Fitting a minibinder to a Burkholderia phage tail assembly protein

How does a small protein grip a surface where oily side chains lie beside charges of both signs? Covering the nonpolar groups is favorable, but any polar group stripped of water needs a new partner. This site on a Burkholderia phage tail assembly protein poses that problem for a helical minibinder of 63 residues.

Target: MTDHDNTAPAAPEHPETLTLVLRKPIQMKGDTVAYSQLELREPTVDELDRSLKAGDTSLANNAALIAFITGIPVQAVRNLGKRDFEEAVTYLQGF

Starting binder: SRRREIYRRMRREVIEARRRRGQPVSPAQEAIILAWSDESVEEMARLELGEDYYLVYGRLLRR

Folding the sequences together gives this model.
């Protein structure tokens, strides 16, 4: 006799790190270095605080946060496709 | 040029500032920061150093 096992699947736990493979690599104009993935992790409170001071919009602030975490220049982060950007932001907000 | 030399040193200042704040700086992140183009350095240093940007720039300018 099998045990009753019809519980809904548990929501996936939020991973401590995420390597987000980009749909299209990003780079700055005139730069020879392109980035094909983002290496993400939980932001520190200091990174969150600095990102909230970075600009006037949530878009600018989230771009700065990604730049703080990855080291990738914010100008290149602004070249992310919308889907890749939103995936990164969604991950970072899940902590 | 003098501006280019300041920007080269500014990349290091950003890394040092992160370390003083206790932030993780992996070898991969360090490599990315050191590879910043000159076009990105001023905006990134202003973001990373905040209020300290002008103090650091002035120190580098006087060298």

Every structure and binding outcome here is computed, with nothing measured at the bench. Each mutant is built on and compared with the incumbent, the best design so far, and its substitution is kept only if it comes out ahead.

Binder I32, in helix 2, rests against target Y35, G71 and I72. Is binding enhanced by I32V?

Prediction: No, it is diminished. Valine keeps target G71 and I72 but loses Y35, suggesting that isoleucine's extra carbon supplies useful reach.

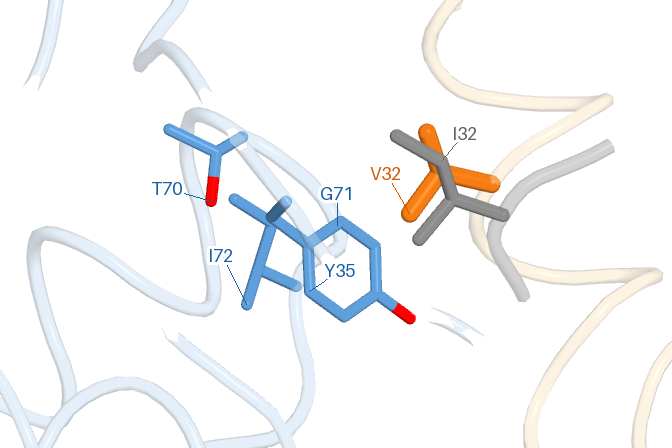
I32V beside target Y35, T70, G71 and I72, with the old side chain gray, the new one orange and target residues blue. Dashes in these pictures mark polar contacts in a single prediction; the description keeps to bonds found in a majority of the models.

Binder Q23, in a loop, hydrogen-bonds to target E47 and R50. Does Q23E compromise recognition?

Prediction: No, recognition is about the same. The glutamate loses both bonds and sits near the like charges of target D46 and E47. New links may compensate: binder R18 forms a salt bridge with target E47, and binder Q29 bonds to the backbone of target F68.

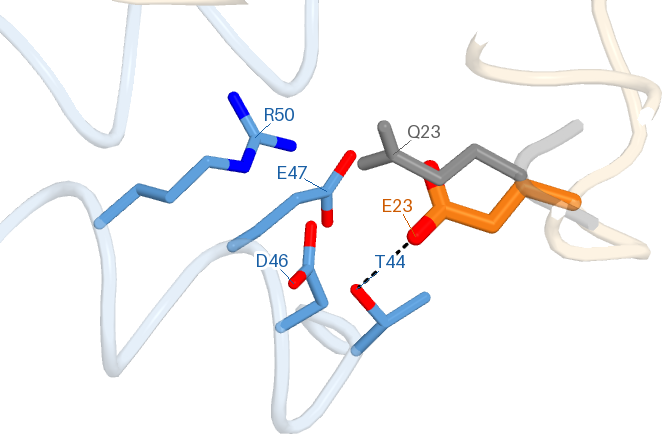
Q23E with target T44, D46, E47 and R50.

Binder L47, in helix 3, nestles against target A54, F68 and V74. Can you tell whether L47D improves affinity?

Prediction: No, affinity drops sharply. The mutant cannot be placed reliably, probably because a charge is costly to bury among nonpolar groups.

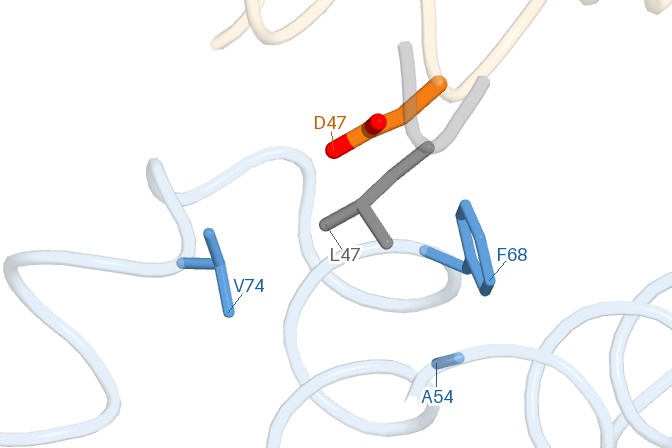
L47D with target A54, F68 and V74.

Binder S40, in helix 3, touches target M28 and P73. How would binding shift with S40D?

Prediction: It would probably strengthen, and S40D joins the incumbent. Aspartate retains only the contact with target P73, so the contacts do not explain the gain.

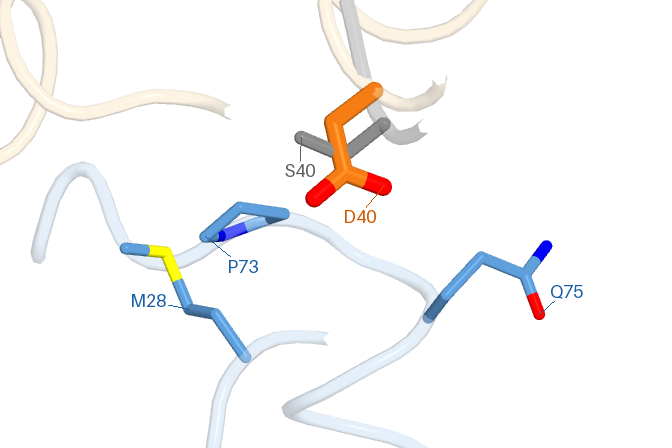
S40D with target M28, P73 and Q75.

Binder E43, in helix 3, lies along target V74 and Q75 and hydrogen-bonds to the latter. Is E43A expected to enhance or reduce affinity?

Prediction: It is expected to reduce it. Alanine makes no lasting contact, presumably being too short, and binder Q23 also loses its bond to target E47.

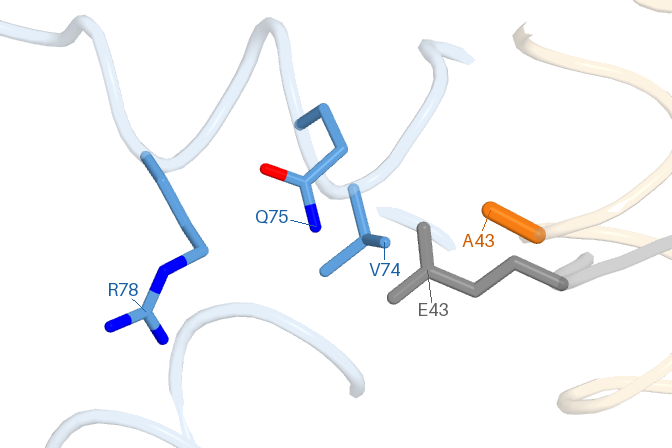
E43A with target V74, Q75 and R78.

Binder S37, a loop residue, has no consistent contact with the target. Is binding enhanced by S37Y?

Prediction: No, it is greatly diminished. No trustworthy bound arrangement emerges. The bulky ring may crowd the nearby target chain or disturb the binder's own loop.

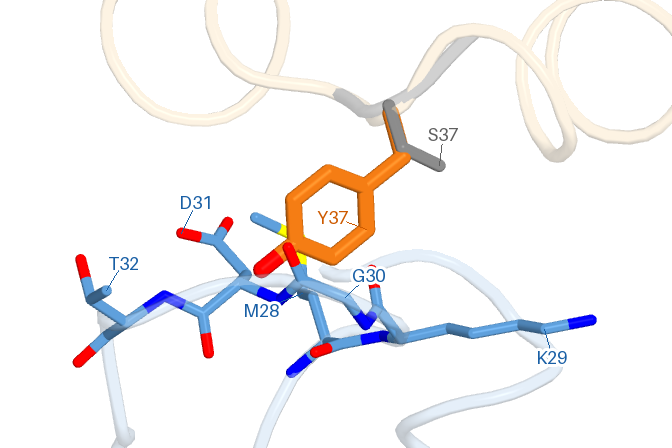
S37Y laid onto the earlier design's pose, with target M28, K29, G30, D31 and T32.

Binder M44, in helix 3, presses on target P73 and V74. Does M44L compromise recognition?

Prediction: Yes, severely. The binder's placement becomes uncertain. Both residues are hydrophobic, so shape is the likely issue: branched leucine may not fit where flexible methionine does.

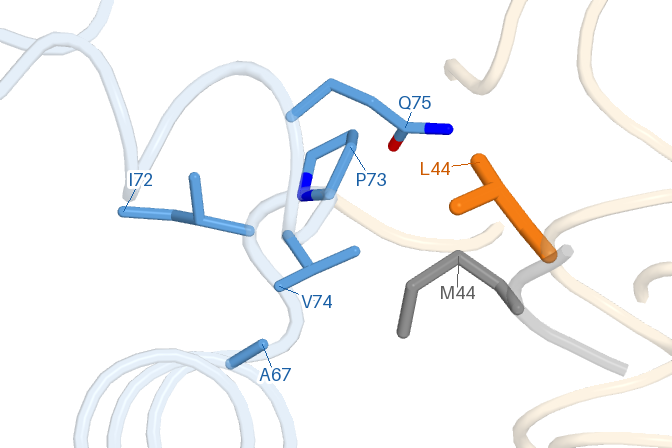
M44L with target A67, I72, P73, V74 and Q75.

Binder L47 covers target A54, F68 and V74. Would you say that L47H improves affinity?

Prediction: No, affinity falls steeply. Histidine keeps target F68 but trades A54 and V74 for packing and a backbone hydrogen bond with R50. Binder M44 gains target A67, while binder R18 stops packing against target F68 and binder Q23 loses both hydrogen bonds. The polar ring seems ill suited to this oily patch.

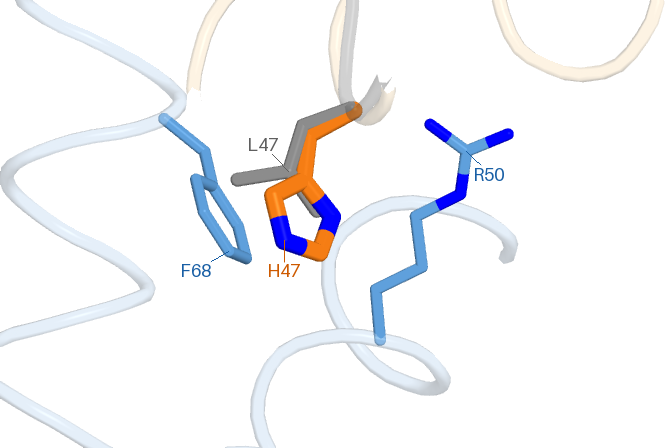
L47H with target R50 and F68, the old binder laid onto the new pose.

Binder E48, in helix 3, forms a salt bridge with target R50 and leans on F68. How would binding shift with E48R?

Prediction: It would probably not shift. Arginine pairs with target D46 instead, makes a backbone hydrogen bond with R50 and keeps F68, while several contacts elsewhere come and go. With both charges on offer, the target apparently accepts either sign here.

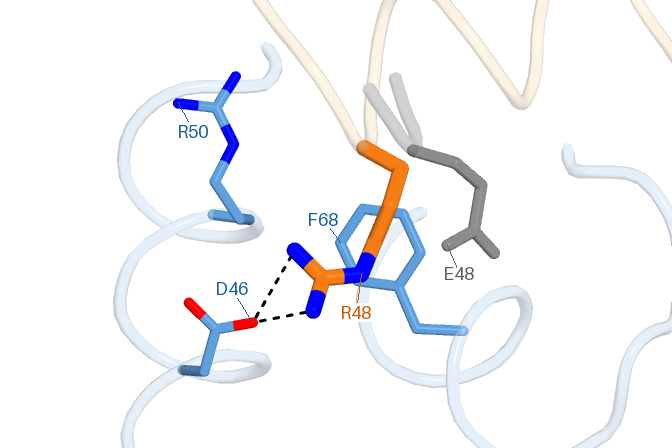
E48R with target D46, R50 and F68.

Binder E39, in helix 3, only grazes target K29. Should E39D enhance or reduce affinity?

Prediction: Neither is expected. The shorter aspartate has no stable contact. Binder Q23 and E48 lose a hydrogen bond and a salt bridge to target R50, and binder P24 leaves target R41, which suggests that these links are dispensable.

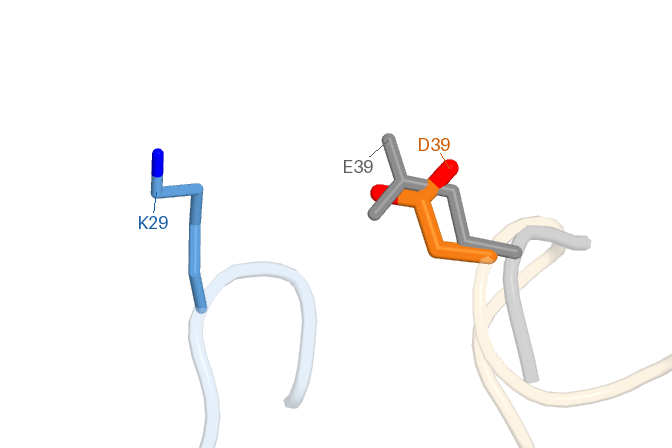
E39D with target K29.

Binder L47 meets target A54, F68 and V74. Is binding enhanced by L47I, a swap to its isomer?

Prediction: No, it is much diminished. Isoleucine holds target F68 and V74 but misses A54, and binder Q23 loses its bond to target E47. Branching nearer the backbone probably spoils the fit.

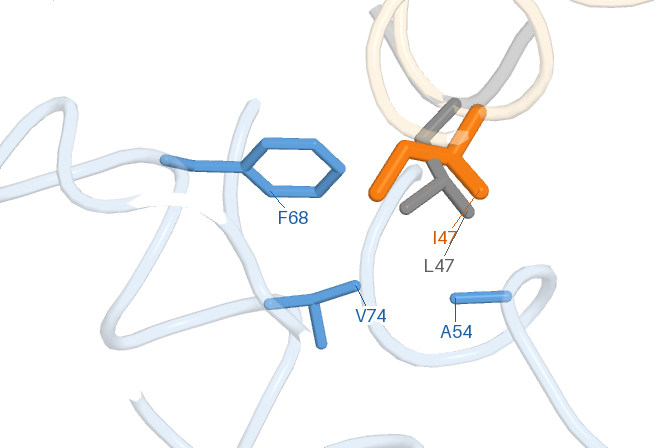
L47I with target A54, F68 and V74.

Binder V41, in helix 3, makes no sustained contact with the target. Does V41A compromise recognition?

Prediction: No, recognition improves, and V41A is carried forward with S40D. Alanine makes no such contact either. However, binder R18 gains a salt bridge with target E47, and binder Q23 exchanges its bonds to target E47 and R50 for a bond to T44 and packing against D46. The benefit is presumably indirect, perhaps from the helices settling differently.

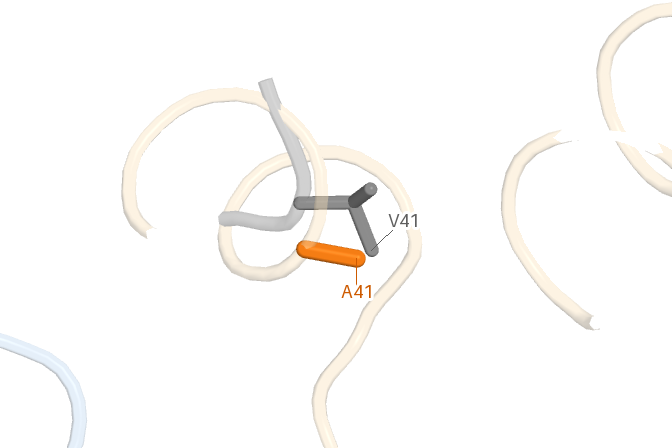
V41A, with no target residue close enough to draw.

Binder E43 still contacts target V74 and Q75, with a hydrogen bond to Q75. Can you tell whether E43H improves affinity?

Prediction: No, affinity is steady. Histidine touches only target Q75, without the bond, and binder R21 gains packing against target R50. The hydrogen bond appears to be optional.

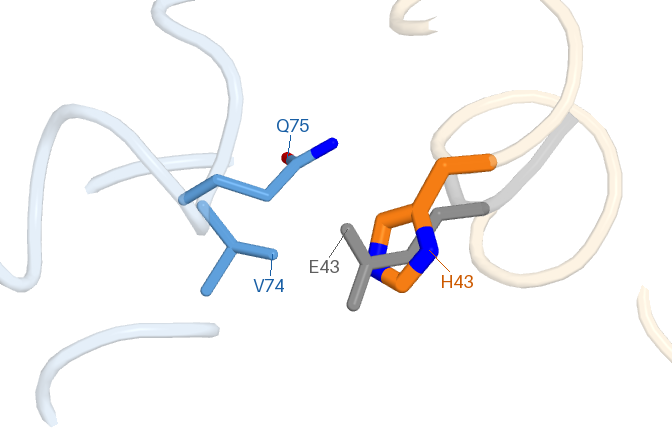
E43H with target V74 and Q75.

Binder E48 now makes a backbone hydrogen bond with target R50 and rests on F68. How would binding shift with E48A?

Prediction: It would likely weaken. The backbone bond survives, but the contact with target F68 goes. Since glutamate and arginine both serve, reaching that ring seems to matter more than charge.

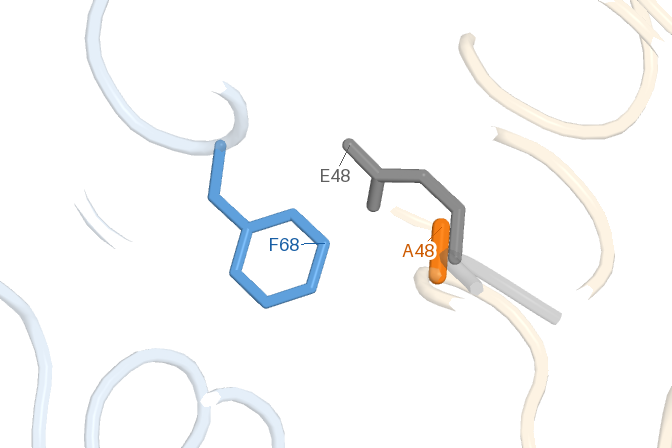
E48A with target F68.

Binder E43 spans target V74 and Q75, bonding to the latter. Is E43F expected to enhance or reduce affinity?

Prediction: It is expected to do neither. Phenylalanine touches both residues without the bond, while binder M44 loses target A67 and F68. A large side chain can evidently stand in for glutamate even when it is nonpolar.

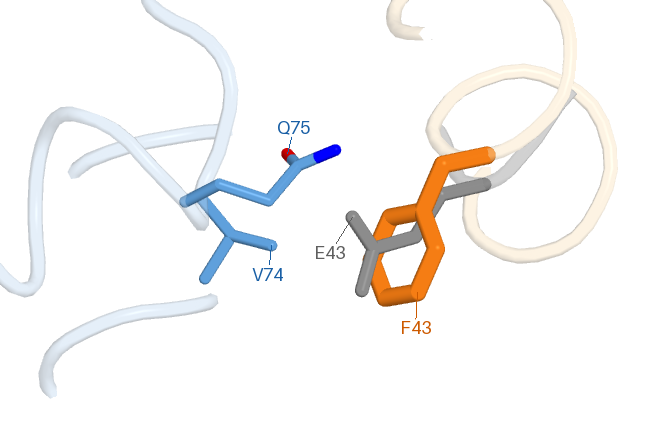
E43F with target V74 and Q75.

Binder L47 sits among target A54, F68 and V74. Is binding enhanced by L47F?

Prediction: No, it is sharply diminished. The complex has no dependable geometry, and the ring may simply be too large. Together with the other substitutions here, this points to a need for leucine's shape as well as its hydrophobicity.

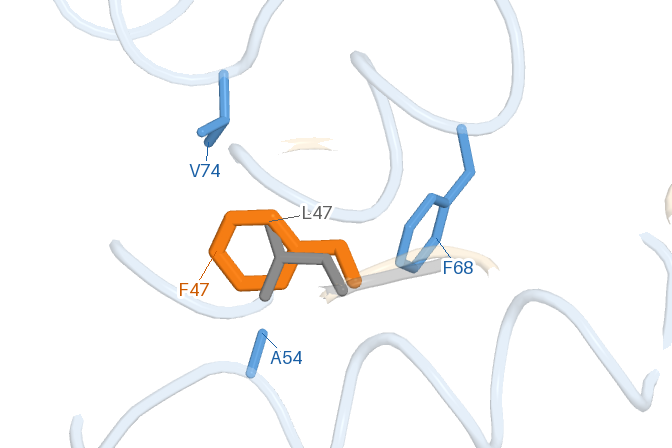
L47F with target A54, F68 and V74.

Binder Q29, in helix 2, currently bonds to the backbone of target F68 and lies against T70. Does Q29H compromise recognition?

Prediction: No, recognition improves, and Q29H enters the incumbent. Histidine keeps target T70 but gives up the hydrogen bond, so the contacts leave this gain unexplained.

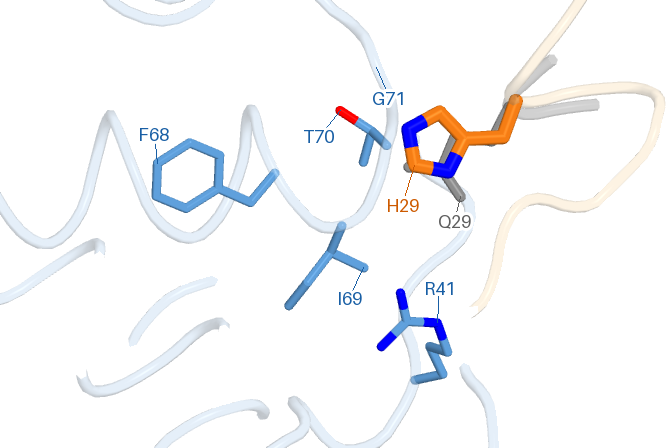
Q29H with target R41, F68, I69, T70 and G71.

In this incumbent, binder E43 retains its packing against target V74 and Q75 and its bond to Q75. Would you say that E43H improves affinity here?

Prediction: No, affinity holds steady. Histidine merely brushes both residues, binder D40 sits near the like charge of target D31, and binder E39 loses a salt bridge it had acquired with target K29. Packing alone therefore cannot explain why histidine is tolerated and alanine is not.

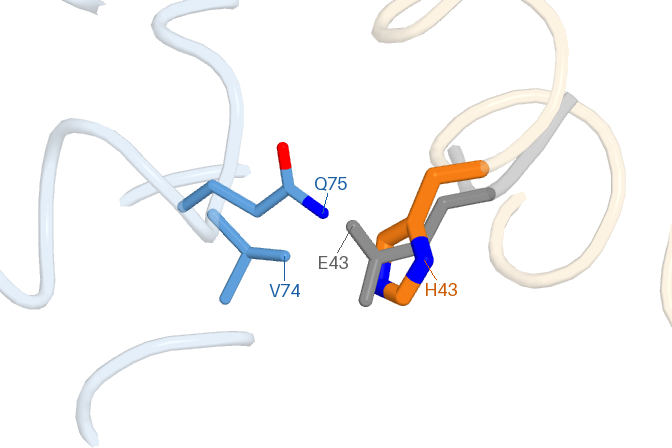
E43H beside target V74 and Q75.

The best design overall carries Q29H+S40D+V41A. It is predicted to bind far better than the starting binder, and its interface is modelled with confidence.

Final binder: SRRREIYRRMRREVIEARRRRGQPVSPAHEAIILAWSDEDAEEMARLELGEDYYLVYGRLLRR

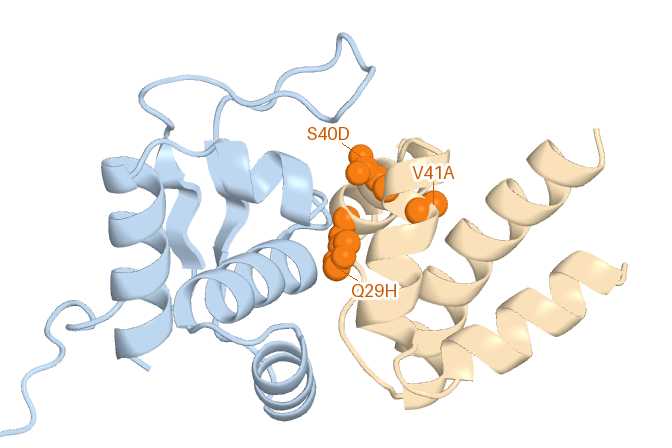
The whole final complex, with the target pale blue, the binder pale orange and the side chains of Q29H+S40D+V41A as orange spheres.

What does this target want from a binder? The predictions favor a closely fitted hydrophobic center: leucine at binder position 47 against target A54, F68 and V74, methionine at 44 across target A67, F68, P73 and V74, and isoleucine at 32 reaching target Y35. Beside it, they favor side chains larger than alanine at binder positions 43 and 48, with little preference about charge.

Around that center, the model has binder R18 and R21 pairing with target E47 and D46, and binder W36 bonding to the backbone of target G71, though no mutant tests these residues. The predictions also favor histidine at binder position 29, aspartate at 40 and alanine at 41, for less evident reasons. They argue against tyrosine at 37, against trimming 32 to valine or 43 and 48 to alanine, and against even conservative-looking substitutions at 44 and 47.